User: What chemical problem does this site pose for a nanobody? The target is an HTH LytTR-type domain-containing protein from Paenibacillus, possibly just one domain of it.

Target sequence: MSYLSVTGNADGSAGIITVDFQDILFLKSNTNESQSILVHTRGGIYYIMGLLRYWVKALNSSGCHFSIVDRGTAVNIDNVARLDRGFKVAYFNNPSDPSSQNCTIAYHRYRLVEKELTMINPDIVIG

Starting nanobody: DVQLVESGGGLVQPGGSLRLSCAASESIFKKVTMAWYRQGPGEQRELVAVITTKNRQGYADSVKGRFTISRDNAKNMVYLLMSNLRPEDTAVYYCNRINLDPWGQGTQVTVSS

Predicted starting complex, target first:
């Protein structure tokens, strides 16, 4: 069982859909809405209510590998494709994919994040 | 209800070996990747080794070839076999899931002549 219930918009009026854990790329706190989280997936951006740390705990306790890499950002380590050392950015798709998504990694934590991510997911390309 | 109990640390000479054990509560063990971390004096806690639910192992470069992580799902145990120990391996060692609270008390490993 590996599904998360999410909504199509921030206030829930677009209804509930389910997303497979393996389709989740990263979570990002909504900067203007307390307790609102953007769920970035292969199929689009969806919404859940709550705090980032709460959901990271819940997902990791359910067998996922999420790591908080910047203020308000947690990546699904299993879906990270590439880490760019120069710009401190995580990429989740093949660069040729038109839906390519990315998120930033805190500069002062980059080396620790790279170490953790590559130990957990050896397929990550550095460059 | 999550409990983690590390044991097996001690004082050892350089070149020596120790085997650390971690008893984890049954509610978390079989479903998640388990890991060993360590924290040296004045340092941040660092990831040392991981073992996935499918028994795939990963290691920090500083311990590759010297440390071996293993798990026994029937006993809810995780182990860290440390060989050819060096003074820089001196630290409190903790087992846990990946970046989750709570942490156990840890077990002290001291490598000195």
């Amino acid at each position: 069982m590996s599904y998360l219930s999410v909504t199509g918009n921030a206030d829930g009026s677009a209804g509930i859909i389910t997303v497979d854990f393996q389709d989740i790329l990263f979570l990002k706190s909504n900067t203007n809405e307390s307790q609102s989280i953007l769920v970035h997936t292969r199929g689009g951006i969806y919404y859940i209510m709550g705090l980032l740390r709460y959901w990271v705990k819940a997902l990791n306790s359910s067998g996922c590998h999420f790591s908080i890499v910047d203020r308000g950002t947690a990546v699904n380590i299993d879906n990270v494709a590439r880490l760019d050392r120069g710009f401190k950015v995580a990429y989740f798709n093949n660069p040729s994919d038109p839906s390519s998504q990315n998120c930033t990694i805190a500069y002062h934590r980059y080396r620790l994040v790279e170490k953790e991510l590559t130990m957990i997911n050896p397929d990550i390309v550095i460059g | 209800d999550v409990q983690l109990v590390e044991s097996g640390g001690g004082l050892v000479q350089p070149g020596g070996s120790l085997r650390l054990s971690c008893a984890a509560s049954e509610s978390i063990f079989k479903k998640v990747t388990m890991a060993w971390y360590r924290q040296g004096p004045g340092e941040q806690r660092e990831l040392v080794a991981v073992i996935t639910t499918k028994n795939r192992q990963g290691y920090a470069d500083s311990v590759k070839g010297r440390f071996t992580i293993s798990r026994d799902n029937a006993k809810n145990m995780v182990y860290l076999l440390m060989s050819n120990l060096r003074p820089e391996d001196t630290a409190v060692y903790y087992c846990n899931r990946i970046n989750l609270d709570p942490w156990g008390q840890g077990t002290q490993v001291t490598v000195s002549s």

Expert: The site mixes charged, polar and greasy side chains, so a binder must cover hydrophobic surface without stranding polar groups. One target helix presents Arg53, Lys57, Asn60 and Ser61, followed by His65 in a loop. Another carries Glu116, Met119 and Ile120, with Pro122 just beyond. Numbering is sequential along each chain, not by an antibody scheme. Every structure and outcome here is a computed prediction rather than a laboratory measurement.

User: Each design is compared with the template, the best so far. What does Asn55 to Gly do in the binder's CDR2?

Expert: Asn55 has no lasting contact with the target, and computed binding stays about level. Glycine makes none either, so there is probably little to gain or lose. The template stays.

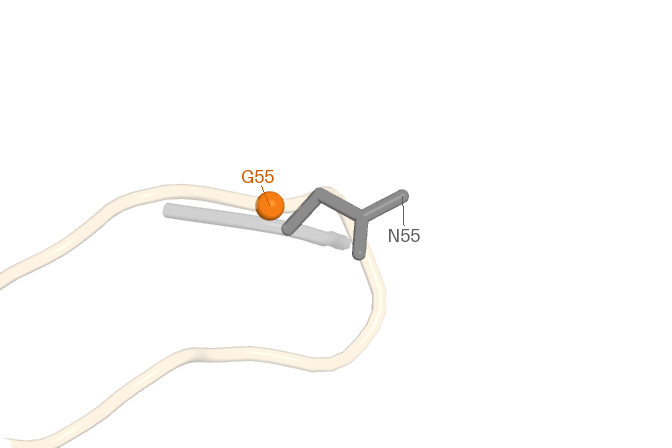
Asn55 to Gly, with no target residue near enough to draw; close-ups show old side chains in gray, new in orange and target residues in blue. Dashes in these pictures mark polar contacts in a single prediction; a bond that most other predictions lack is treated as absent in the text.

User: And Val32 to His, in CDR1?

Expert: Val32 rests against the target's Ser61. Predicted affinity is essentially unchanged, and the mutation is not kept. Histidine holds that contact, while elsewhere a gain at the target's His65 may offset a lost hydrogen bond to its Ile120 backbone.

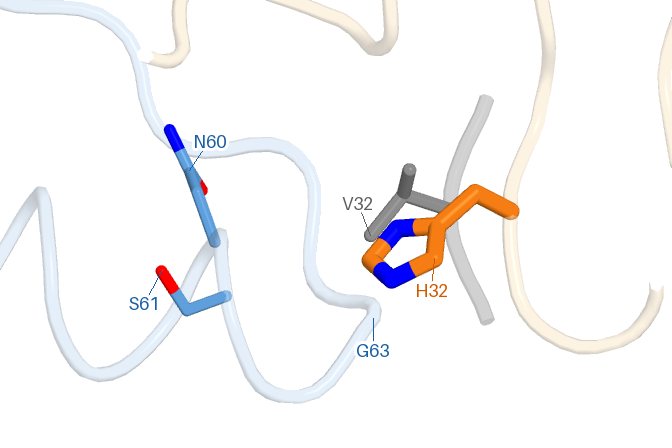
Val32 to His, with target Asn60, Ser61 and Gly63.

User: What about Gly58 to Ile with Leu100 to Ile?

Expert: Gly58 in CDR2 grazes the target's Met119, and Leu100 in CDR3 lies against its Lys57 and Asn60. Computed binding goes down, and the design cannot be placed reliably. Branching close to the backbone might crowd either position, but their effects cannot be separated.

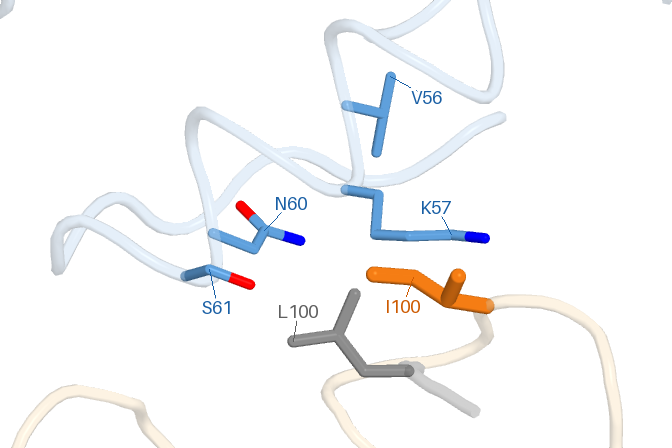
Leu100 to Ile, with target Val56, Lys57, Asn60 and Ser61.

User: How does Val32 to Asn fare alongside Arg56 to Lys?

Expert: Val32 meets the target's Ser61, while Arg56 in CDR2 hydrogen-bonds to the backbone of target Ile120 and leans on Pro122. The pair is expected to reduce affinity. No dependable arrangement emerges, so this design alone cannot assign blame.

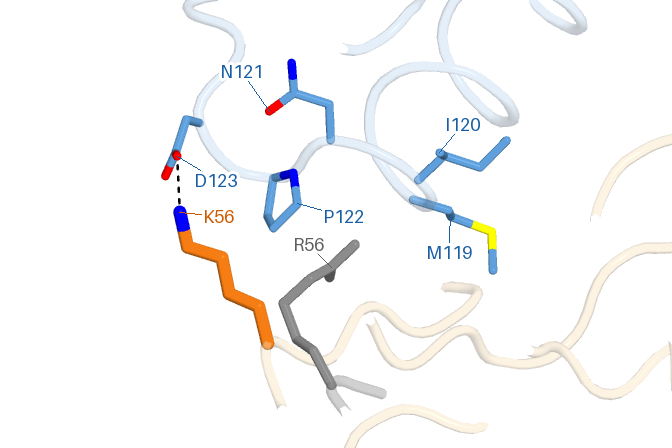
Arg56 to Lys, with target Met119, Ile120 and Pro122.

User: Suppose Thr33 goes to Phe.

Expert: This CDR1 threonine hydrogen-bonds to the target's His65. Computed binding hardly moves, so Thr33 stays. The ring settles against target His65 and Ile120, and the binder's Ile98 also reaches His65. Added nonpolar contact plausibly balances the lost bond.

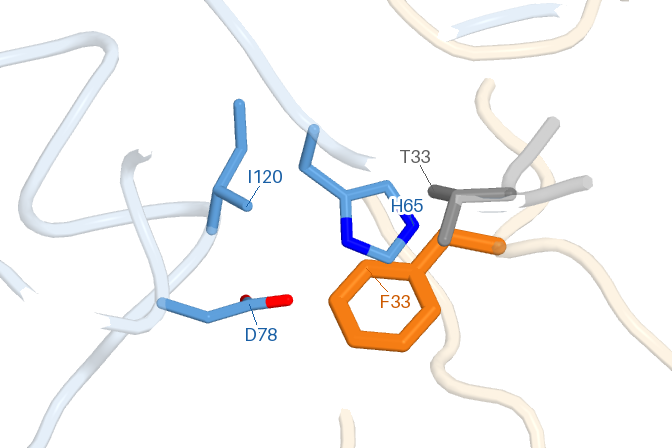
Thr33 to Phe, with target His65, Asp78 and Ile120.

User: What happens with Arg56 to Lys and Ile98 to Tyr?

Expert: Arg56 engages the target's Ile120 backbone and Pro122, and Ile98 in CDR3 touches Ile120. Computed binding goes up sharply, and this design becomes the template.

Tyr98 spans the target's His65, Ile77, Glu116 and Ile120, hydrogen-bonding to Glu116. Lys56 retains only the Pro122 contact. Elsewhere, binder Val50 meets target Ile120, Leu100 reaches Ser61, and Asp101 forms a salt bridge with Lys57. Tyrosine, a broad ring with a polar tip, suits such a mixed surface and is the likelier contributor, although neither mutation is isolated.

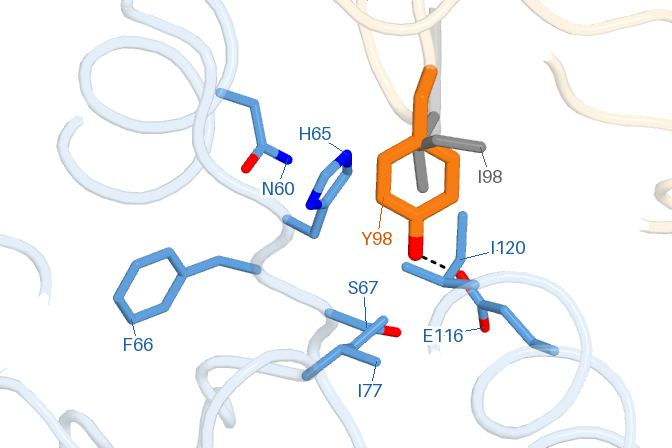
Ile98 to Tyr, with target His65, Ile77, Glu116 and Ile120.

User: On that template, what does Leu100 to Asn do?

Expert: Leu100 now lies along the target's Lys57, Asn60 and Ser61. The mutation is expected to enhance affinity, and it joins the template. Asn100 stays against Lys57 and hydrogen-bonds to its backbone and to Ser61. Binder Arg97 also bonds to Ser61, the Asn99 backbone bonds to target Asn60, and Asp101 closes against Lys57. An amide apparently satisfies polar groups on this helix that leucine can only cover.

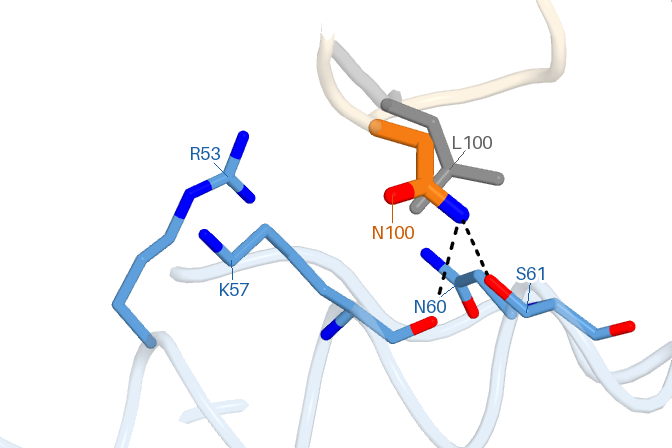
Leu100 to Asn, with target Arg53, Lys57, Asn60 and Ser61.

User: And Asn100 to Gly?

Expert: Asn100 bonds to the target's Ser61 and Lys57 backbone. Without it, computed binding goes down steeply. Glycine has no stable contact, the binder's Asn99 loses its backbone bond to target Asn60, and Asp101 sits less snugly against Lys57. The asparagine probably steadies its neighbors too, so it stays.

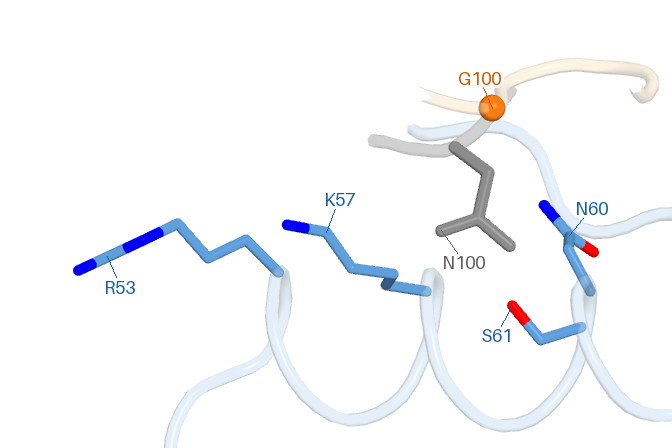
Asn100 to Gly, with target Arg53, Lys57, Asn60 and Ser61.

User: What about Val32 to Asn by itself?

Expert: Val32 still touches the target's Ser61. This mutation is expected to reduce affinity greatly. Asn32 only brushes target Asn60 and Gly63, and binder Arg97 loses its bond to Ser61. Asp101 also loosens against target Lys57, though framework Leu47 gains contact with Glu116. Since histidine is tolerated in the starting design, losing the fit against Ser61 seems a better explanation than polarity alone.

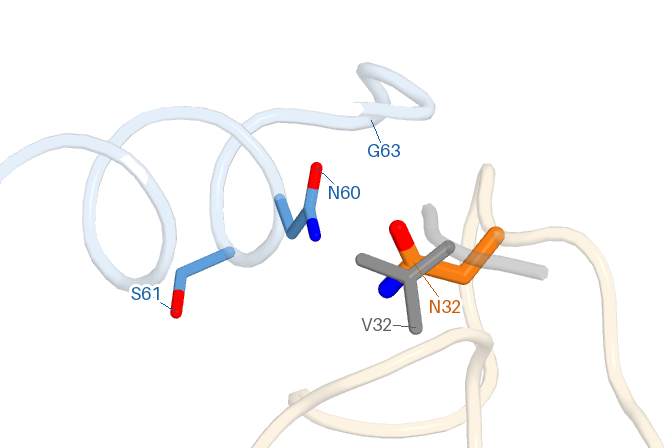
Val32 to Asn, with target Asn60, Ser61 and Gly63.

User: How do Thr33 to Gln and Asp101 to Arg do together?

Expert: Thr33 touches and bonds to the target's His65, while Asp101 in CDR3 forms salt bridges with its Arg53 and Lys57. Computed binding goes down a long way, leaving the binder's position uncertain. Arginine facing positive charges is a plausible cause, but glutamine may contribute.

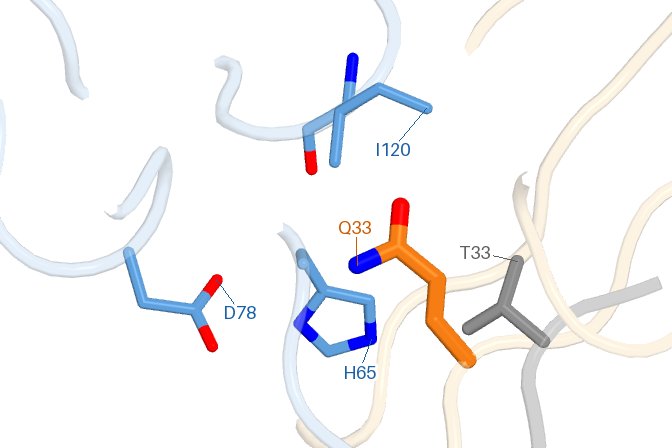
Thr33 to Gln, with target His65, Asp78 and Ile120.

User: And Thr33 to Ser with Tyr98 to Lys?

Expert: Both original residues contact the target's His65, and Tyr98 also reaches Ile77, Glu116 and Ile120. Expect a large reduction in affinity, with no trustworthy model of the complex. Lysine could pair with Glu116 but probably cannot replace the ring's broad surface. Serine's share is unknown.

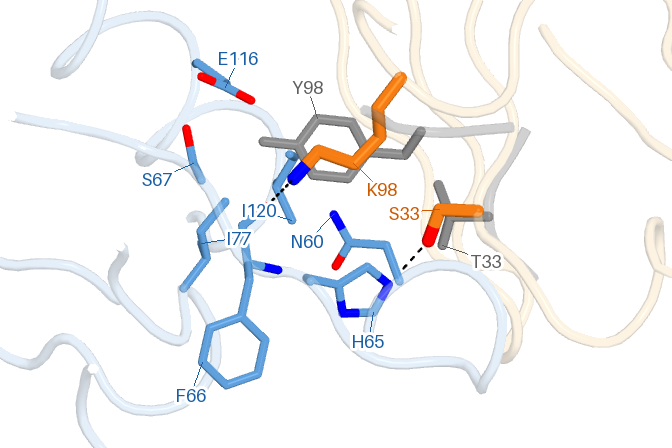
Tyr98 to Lys and Thr33 to Ser, with target His65, Ile77, Glu116 and Ile120.

User: What comes of Val50 to Ile plus Arg97 to Ile?

Expert: Val50 in CDR2 sits against the target's Met119 and Ile120, and Arg97 in CDR3 bonds to its Ser61. Computed binding goes down. Ile50 keeps only Ile120, and Ile97 just skims target Asn60 and Ser61. The binder's Asn99 and Asn100 lose their bonds to Asn60 and the Lys57 backbone, respectively. The polar network seems to loosen, though either mutation could be responsible.

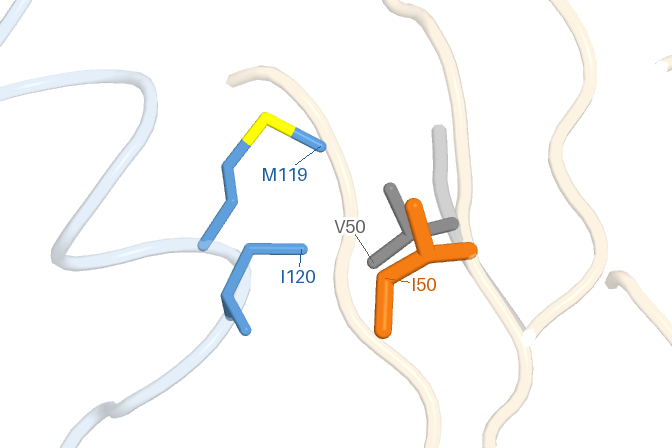
Val50 to Ile, with target Met119 and Ile120.

User: Take Tyr98 to Asn with Asn100 to His.

Expert: Tyr98 covers the target patch between His65 and Ile120, and Asn100 bonds to the target's Lys57 backbone and Ser61. This combination is expected to reduce affinity severely, and its placement is unreliable. Asparagine may be too small for the first role and histidine the wrong shape for the second.

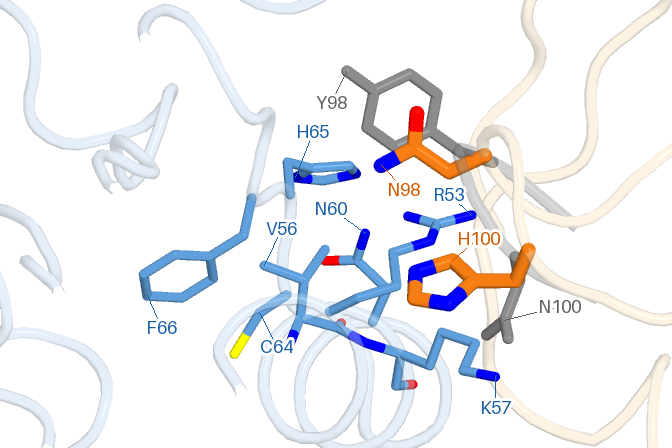
Tyr98 to Asn and Asn100 to His, laid onto the template's pose, with target Arg53, Lys57, Asn60 and His65.

User: What about Arg97 to Leu and Asp101 to Arg?

Expert: Arg97 bonds to the target's Ser61, and Asp101 pairs with its Arg53 and Lys57. Here computed binding goes down. Neither replacement holds a contact, binder Val50 leaves target Met119, and the bonds from Asn99 to target Asn60 and from Asn100 to the Lys57 backbone disappear. Lost hydrogen bonding and charge repulsion could both matter.

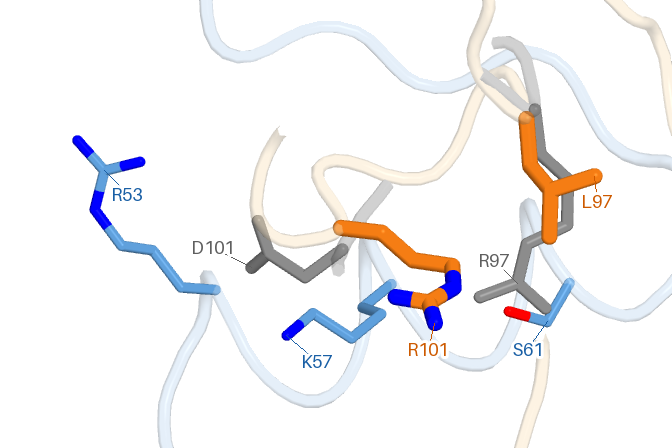
Asp101 to Arg and Arg97 to Leu, with target Arg53, Lys57 and Ser61.

User: And Gly58 to Asp with Asn100 to Tyr?

Expert: Gly58 is just within reach of the target's Met119, while Asn100 fits against its Lys57 and Ser61. Computed binding goes down heavily, and no convincing docking is found. A charge beside methionine or a bulky ring against the helix might explain it, but there are no contacts to tell which.

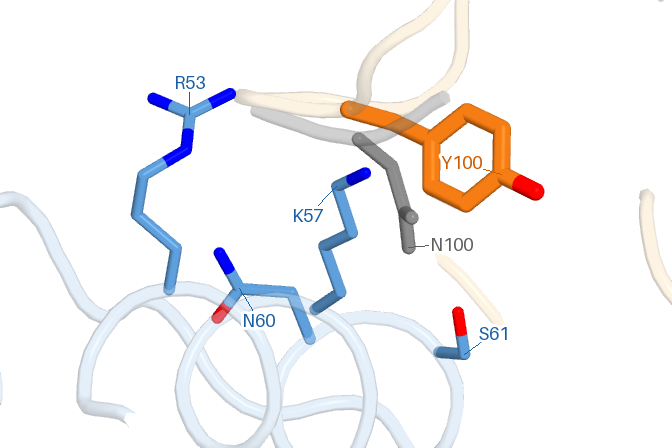
Asn100 to Tyr, with target Arg53, Lys57, Asn60 and Ser61.

User: What does Asp101 to Gln do alone?

Expert: Asp101 makes salt bridges with the target's Arg53 and Lys57. The swap is expected to reduce affinity. Neutral glutamine only grazes Lys57, and binder Asn100 loses its hold on that residue too. The negative charge likely helps secure this stretch of CDR3.

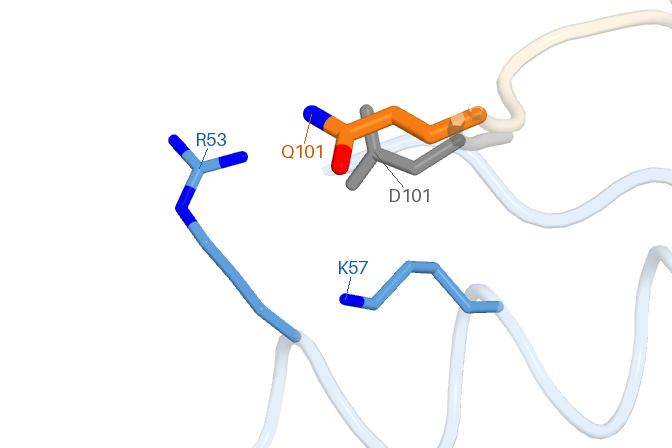
Asp101 to Gln, with target Arg53 and Lys57.

User: And Arg97 to Tyr?

Expert: Arg97 hydrogen-bonds to the target's Ser61. With tyrosine, computed binding goes down dramatically. The ring finds no lasting partner, and binder Asn99 loses its backbone bond to target Asn60. That bond also vanishes in the isoleucine and leucine designs, suggesting that arginine's long, flexible polar side chain helps position the loop.

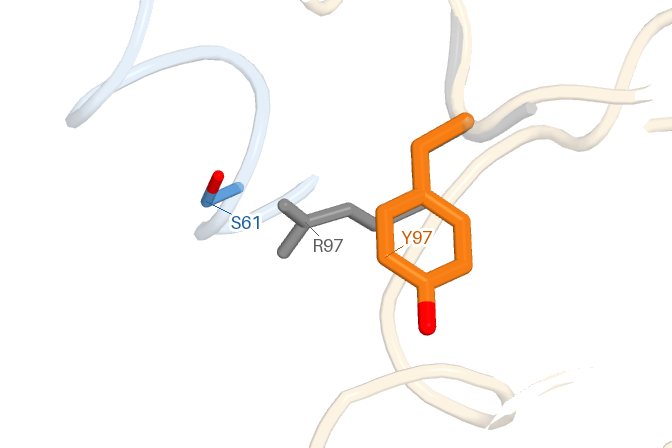
Arg97 to Tyr, with target Ser61.

User: Which design is best overall?

Expert: The template carrying Arg56 to Lys, Ile98 to Tyr and Leu100 to Asn. Its predicted affinity is far above the starting design's, and its interface is modelled with confidence.

Final nanobody: DVQLVESGGGLVQPGGSLRLSCAASESIFKKVTMAWYRQGPGEQRELVAVITTKNKQGYADSVKGRFTISRDNAKNMVYLLMSNLRPEDTAVYYCNRYNNDPWGQGTQVTVSS

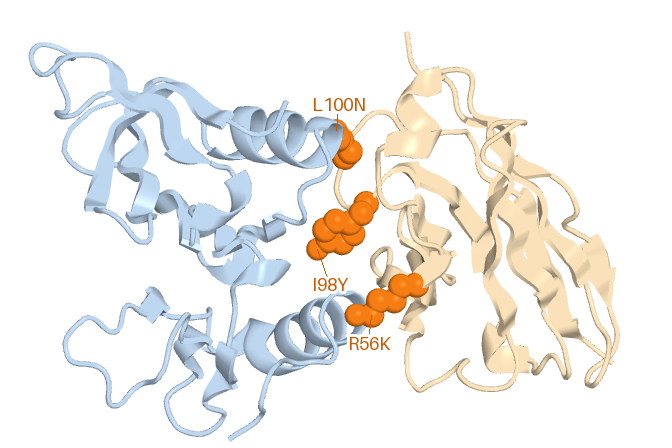
The whole final complex, with the target in pale blue, the binder in pale orange and side chains differing from the start as orange spheres.

User: What does this target want from a binder?

Expert: The predictions favor an interface carried by CDR3. Position 98 suits tyrosine, covering the target's His65, Ile77 and Ile120 while bonding to Glu116. The target's polar helix calls for Arg97 bonding to Ser61, a compact amide at 100 for Ser61 and the Lys57 backbone, and an acid at 101 for Arg53 and Lys57. Between them, binder Asn99 bonds to target Arg53, Asn60 and the Phe66 backbone.

Around that core, binder Val32 meets Ser61, Thr33 meets His65, Leu47 and Val50 cover Met119, and Lys56 touches Pro122. The predictions argue against asparagine at 32, tyrosine at 97, glycine at 100 and losing the charge at 101. Greasy residues at 97, rings at 100 and replacements for Tyr98 or Gly58 also look unfavorable, though that evidence comes only from paired mutations.